Biochemist: The target is a DUF924 family protein from Erythrobacteraceae, possibly just one domain, and the binder is a 63-residue minibinder.

Target: MSAGANDLPETAKAVLHFWFFELGPKDWFSASDELDRTIRERFGAVLDQASDGRLDDWSRSPTGLVALVIVLDQFSRNIHRGTARAYAQDEKAQGLTCEAIERRLNANLGVDARQFLYMPLMHAEDIELQRLSVQKFSALAQASADTVDFALRHRDIVEEYGRFPYRNAVLGRDSTEHERAFIEREGNPFG

Starting binder: SMKPYRDLQKQVEDMVEEGESAEAIQKVFRGFLKEQNNSPKAIRMVKFLKLLAPPKYPELVKQ

Computed backbone of the complex, before any changes:
Amino acid sequence: MSAGANDLPETAKAVLHFWFFELGPKDWFSASDELDRTIRERFGAVLDQASDGRLDDWSRSPTGLVALVIVLDQFSRNIHRGTARAYAQDEKAQGLTCEAIERRLNANLGVDARQFLYMPLMHAEDIELQRLSVQKFSALAQASADTVDFALRHRDIVEEYGRFPYRNAVLGRDSTEHERAFIEREGNPFG
Amino acid sequence: SMKPYRDLQKQVEDMVEEGESAEAIQKVFRGFLKEQNNSPKAIRMVKFLKLLAPPKYPELVKQ
Repeated sequence: MSAGANDLPETAKAVLHFWFFELGPKDWFSASDELDRTIRERFGAVLDQASDGRLDDWSRSPTGLVALVIVLDQFSRNIHRGTARAYAQDEKAQGLTCEAIERRLNANLGVDARQFLYMPLMHAEDIELQRLSVQKFSALAQASADTVDFALRHRDIVEEYGRFPYRNAVLGRDSTEHERAFIEREGNPFG
Repeated sequence: SMKPYRDLQKQVEDMVEEGESAEAIQKVFRGFLKEQNNSPKAIRMVKFLKLLAPPKYPELVKQ
């Protein structure tokens, strides 16, 4: 059977239904303890499976790939907020995004789906991926101004500091004097 | 109620399975949006169903 949308695993479809239909933009761009709890209860096991590589076959289709990236990049943050585990899947998600672009799996995805397919680039502590992030979000003809602003603001931080200083405490990294000034002034400017 | 949303999903999935044209599917979406007064929820449902469409319906993504 082909790996098209009709062959999409039911769990991947449930992820997409939740993210794109049950939630909307107002939910995507604000923190919520209730939302975090919901994602943990419904999709905690899915994140564990994705982290272990057991859902890698979702990447056979562009739509399944989007679901996998959301689990690794977004659900990790909801489920493990405030801990190092929130970022533990970032490199895997970034790799999937880069591979998808190389294979042109993004070509027939809508704006909202492409937005979340590219989001791992915005989260990367790597200036080359940050530059790609800005390129991709700028190229989205229908991308919201907020999403482009987020991409620019993330790039500017990595360009100045090489990393996100507000992650230092949870990652066990010593802050420089320059970074401490940023943290004191801005906190986590994204939430 | 969720019944109109479940009905739309089944209708579109059946149309895709039967090989209906992108134009026919878009007409169904436009009718649904009119019935739902272009509510944010209805718009999200249509976008979600377009996301699930097979690669042979690129016209749905662009609209």

Where do they meet?

Structural biologist: On a mostly helical patch. Binder helix 3 lies against target K13, L16, H17, F20, F21 and T63, and helix 1 also reaches F21. Every structure and outcome here is a computed prediction, with no assay behind it.

Biochemist: Each mutant is compared with the parent, the best design so far. What about Y5E, K41I and L51G?

Structural biologist: Binder Y5 and K41 touch target F21; L51 rests on target L16, F20 and T63, its backbone hydrogen-bonding to T63. Predicted affinity decreases sharply, with no reliable binding arrangement. Glycine probably sacrifices packing and helix stability, though any of the replacements could contribute.

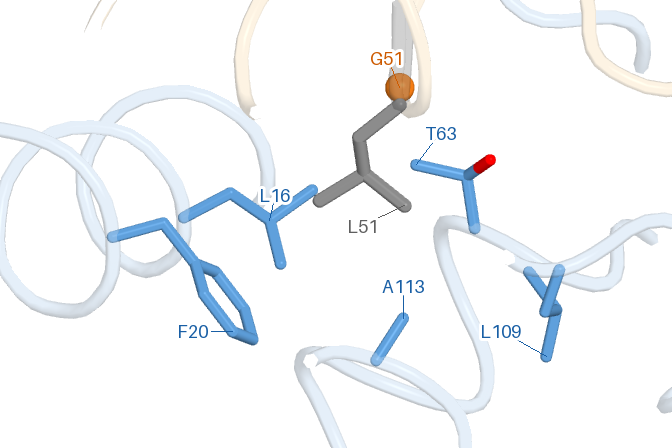
L51G overlaid on the parent's pose, with the old side chain gray, the new residue orange, and target L16, F20 and T63 blue. The close-ups each come from a single predicted structure, whose polar contacts are dashed; a bond that most other predictions lack is treated as absent in the text.

Biochemist: M2V with F48S?

Structural biologist: Both original residues touch target F21, and F48 also covers target L16 and H17. The mutant scores far below the parent and cannot be placed confidently. Losing the central aromatic ring is the likelier cause, but it isn't isolated.

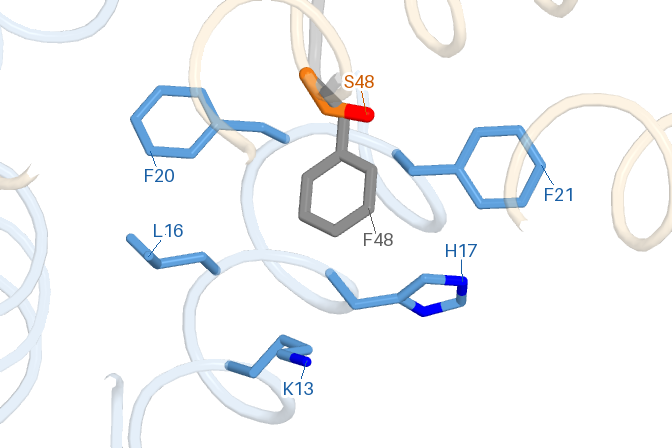
F48S overlaid on the parent's pose, beside target L16, H17 and F21.

Biochemist: E13K, E17L and L51P?

Structural biologist: Binder E13 grazes target K13, E17 has no regular partner, and L51 sits on target L16, F20 and T63. This mutant is much less likely to bind, by the model. No dependable pose emerges; proline may distort helix 3, and the new lysine may repel the target's.

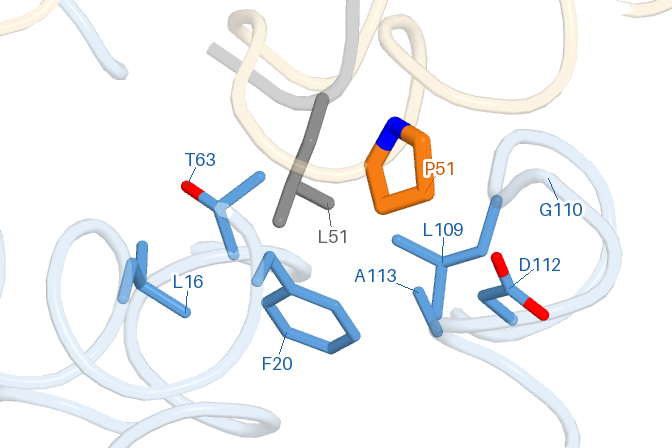
L51P near target L16, F20 and T63.

Biochemist: R44H, P55Y and V61T?

Structural biologist: Binder R44 lies against target F21 and hydrogen-bonds to the backbone of F21 and L23. P55 makes no lasting contact, while V61 touches target N108 and L109. The combination is predicted to be strongly deleterious, leaving the interface uncertain. Histidine may be too short for those hydrogen bonds, though the other replacements could matter.

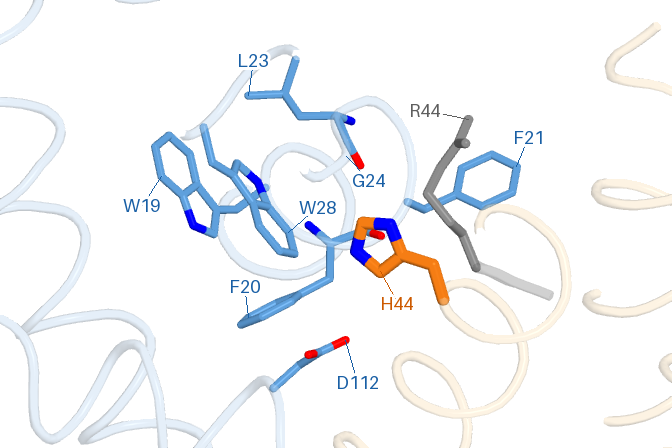
R44H near target F20, F21 and L23.

Biochemist: L52Y alone?

Structural biologist: Binder L52 leans on target K13. With tyrosine, a much weaker binder is expected, and no convincing complex forms. The ring may be too bulky for the space.

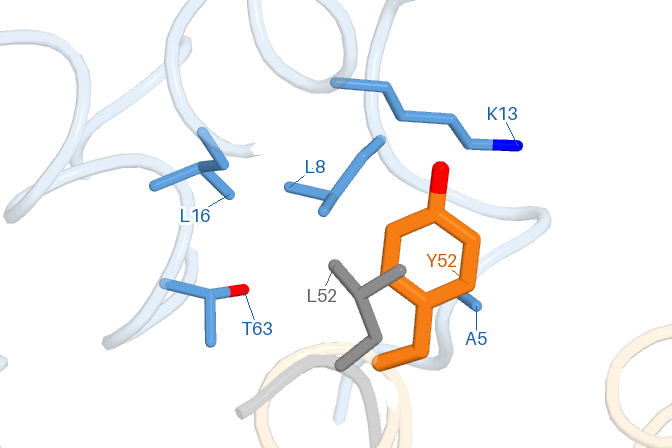
L52Y near target L8, K13 and L16.

Biochemist: And L8F?

Structural biologist: Binder L8, in helix 1, has no consistent target contact. The replacement is predicted to be neutral. Phenylalanine finds no partner either, which probably explains it.

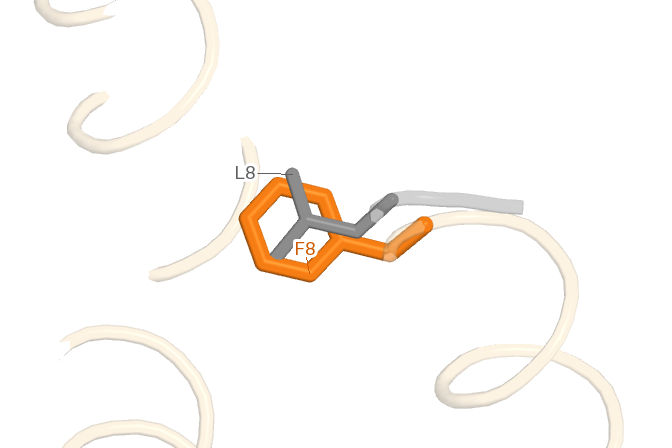
L8F, with no target residue close enough to draw.

Biochemist: M2E with Q26M?

Structural biologist: Binder M2 touches target F21; Q26, in helix 2, is off the interface. Predicted affinity barely changes. Neither new residue engages the target, so the M2 contact looks dispensable.

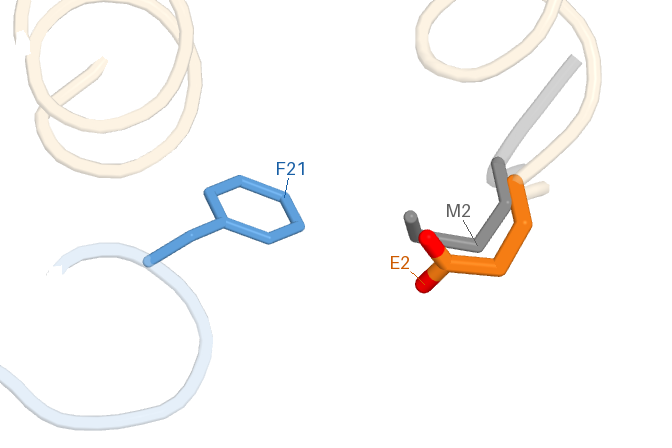
M2E beside target F21.

Biochemist: K41F and L52T?

Structural biologist: Binder K41 meets target F21, and L52 meets target K13. The pair scores far below the parent, without a trustworthy pose. Threonine is shorter than leucine and less suited to helices, while phenylalanine might crowd F21; either could be responsible.

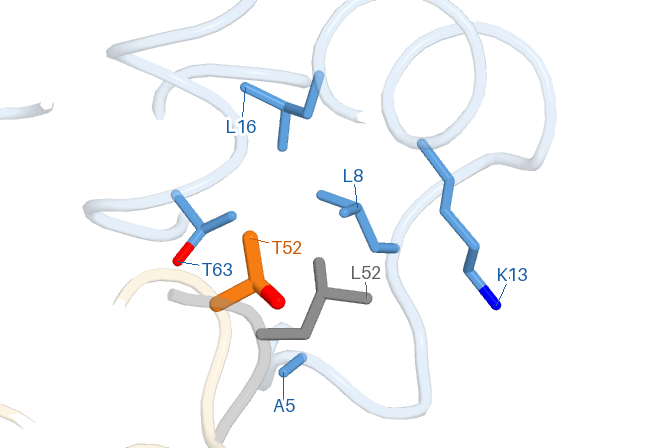
L52T overlaid on the parent's pose, near target L8, K13 and L16.

Biochemist: E17R and K47R?

Structural biologist: Binder E17 has no stable partner, and K47 just brushes target D112. Predicted affinity decreases. R47 forms a salt bridge with D112 and R17 stays unengaged, so the contacts don't explain the loss.

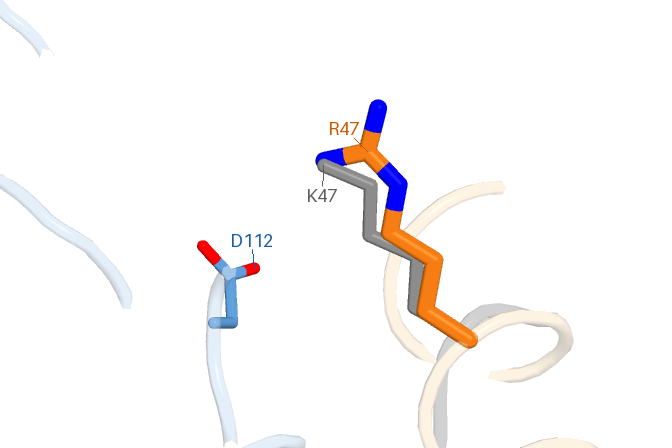
K47R beside target D112.

Biochemist: What does N37G do?

Structural biologist: N37 sits in a binder loop, off the interface. The mutant scores about level with the parent. Glycine adds no contact, and loops often accommodate it.

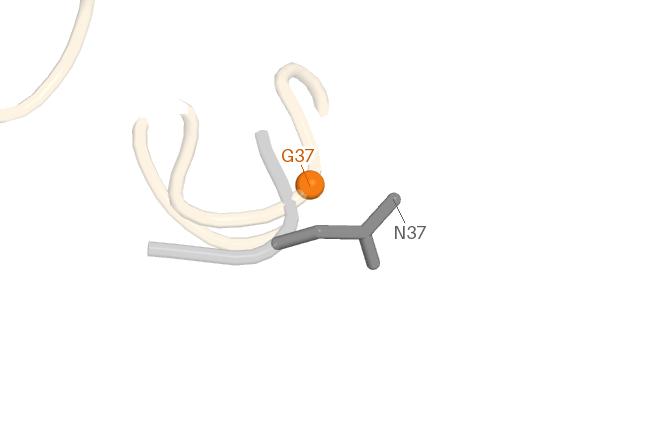
N37G, with no target residue within drawing range.

Biochemist: Q9E, P55E and K56Q?

Structural biologist: Binder Q9 is in helix 1 and the others in helix 3, none holding a target contact. Predicted affinity increases, making this the parent. E9 forms a salt bridge with target K13. E55 hydrogen-bonds to target S2 and rests against S2 and P62, Q56 skims target G4 and A5, and binder P54 now meets target N108. Charge pairing and a wider interface probably help, but no single replacement can be credited.

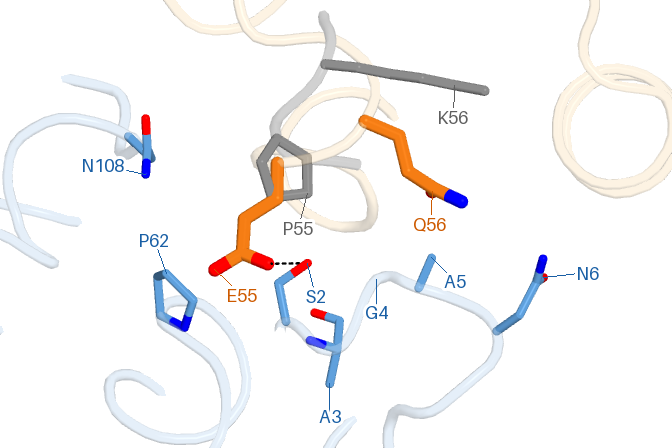
P55E and K56Q near target S2, G4, A5 and P62.

Biochemist: A24E on that parent?

Structural biologist: Binder A24, in helix 2, doesn't engage the target. The predicted effect is neutral, presumably because glutamate doesn't either. The parent stays.

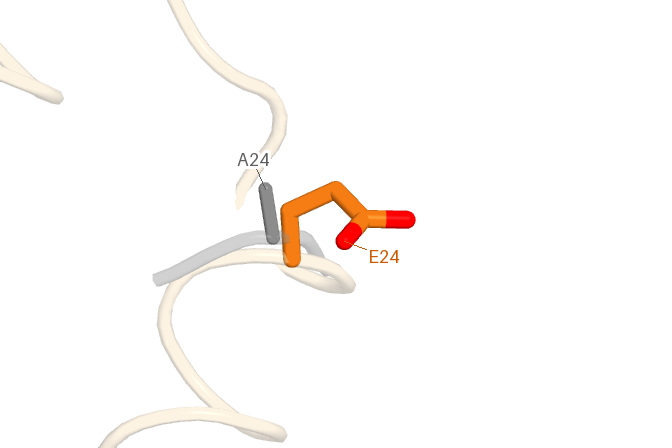
A24E, with no target residue near enough to show.

Biochemist: V16H, E17L and K41Y?

Structural biologist: Binder V16 has no persistent contact, E17 now grazes target N6, and K41 lies against target F21. The model makes binding much less likely and gives no clear placement. A ring at 41 may crowd F21, or histidine may disturb the binder's own packing.

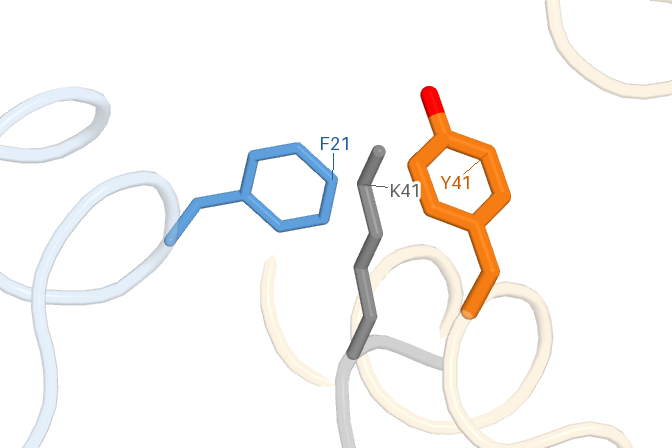
K41Y beside target F21.

Biochemist: K3E with Q63E?

Structural biologist: Binder K3, in helix 1, lacks a target partner, and terminal Q63 only brushes target Q142. The pair is predicted to be beneficial and is carried forward. Neither glutamate makes a sustained contact, so the contacts offer no explanation; a more negative overall charge is one possibility.

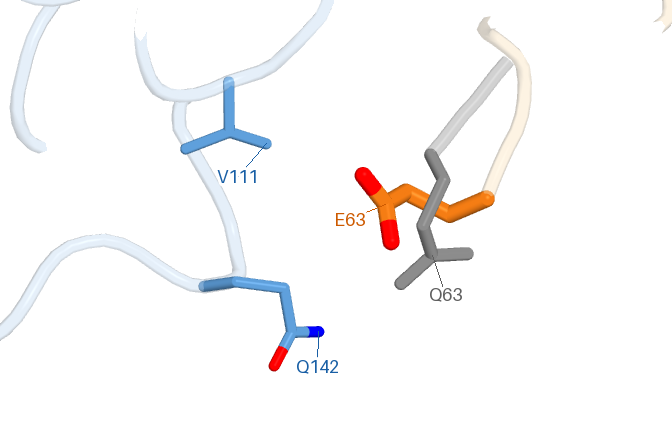
Q63E near target V111 and Q142.

Biochemist: P54S?

Structural biologist: Binder P54 rests on target N108. The mutant scores above the parent and takes its place. Serine only lightly touches target T63, N108 and L109, while binder P58 takes over from V61 against N108. Removing proline may let the end of helix 3 and the following loop settle better.

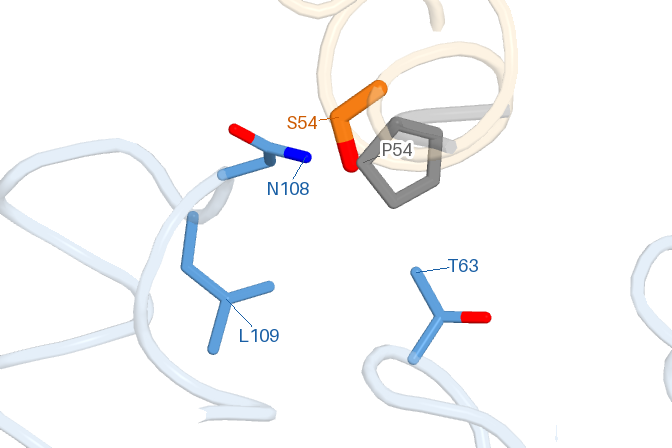
P54S near target T63, N108 and L109.

Biochemist: E9W, E13Y and L52T?

Structural biologist: In this parent, all three engage target K13, the glutamates through salt bridges and L52 through packing. The mutant is expected to be a far weaker binder. W9 lies on target H17, T52 barely reaches target A5, and binder Y13, V16 and E17 contact target N6. Those gains apparently cannot make up for abandoning K13.

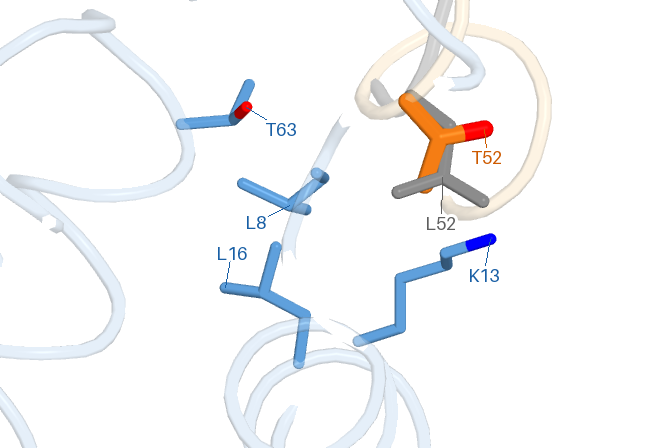
L52T near target L8, K13, L16 and T63.

Biochemist: Which design comes out best?

Structural biologist: The one carrying K3E, Q9E, P54S, P55E, K56Q and Q63E. It scores far above the start, with a confidently predicted interface.

Final binder: SMEPYRDLEKQVEDMVEEGESAEAIQKVFRGFLKEQNNSPKAIRMVKFLKLLASEQYPELVKE

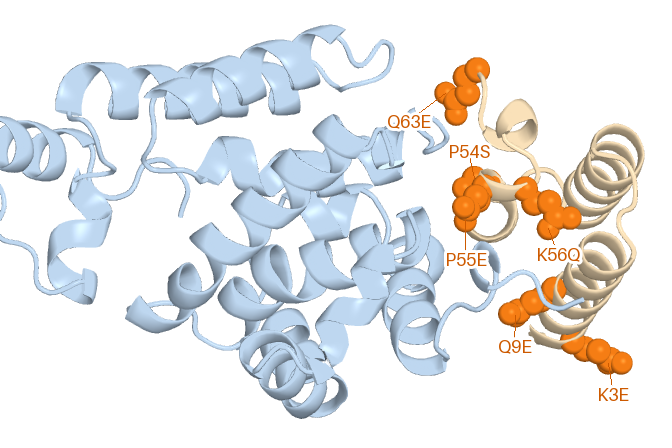
The final complex, with the target pale blue, the binder pale orange, and side chains that differ from the start as orange spheres.

Biochemist: So what does this target want from a binder?

Structural biologist: The predictions favor a hydrophobic face on binder helix 3: aromatic F48 over target L16, H17 and F21, L51 against target L16, F20 and T63, and a leucine-sized residue at 52 beside target K13. Binder Y5, K41, R44 and M45 surround target F21 with a ring and long, flexible side chains, the arginine also hydrogen-bonding to its backbone.

Around that center, they favor complementary charges: binder E9 and E13 for target K13, and binder K47 for target D112. Serine is preferred to proline at binder 54, with E55 against target P62 and P58 against target N108.

They argue against tyrosine at binder 52. Less certainly, because the replacements come in groups, they also disfavor shrinking 48, 51 or 52, proline at 51, rings at 41, histidine at 44, and removing the glutamates that pair with target K13.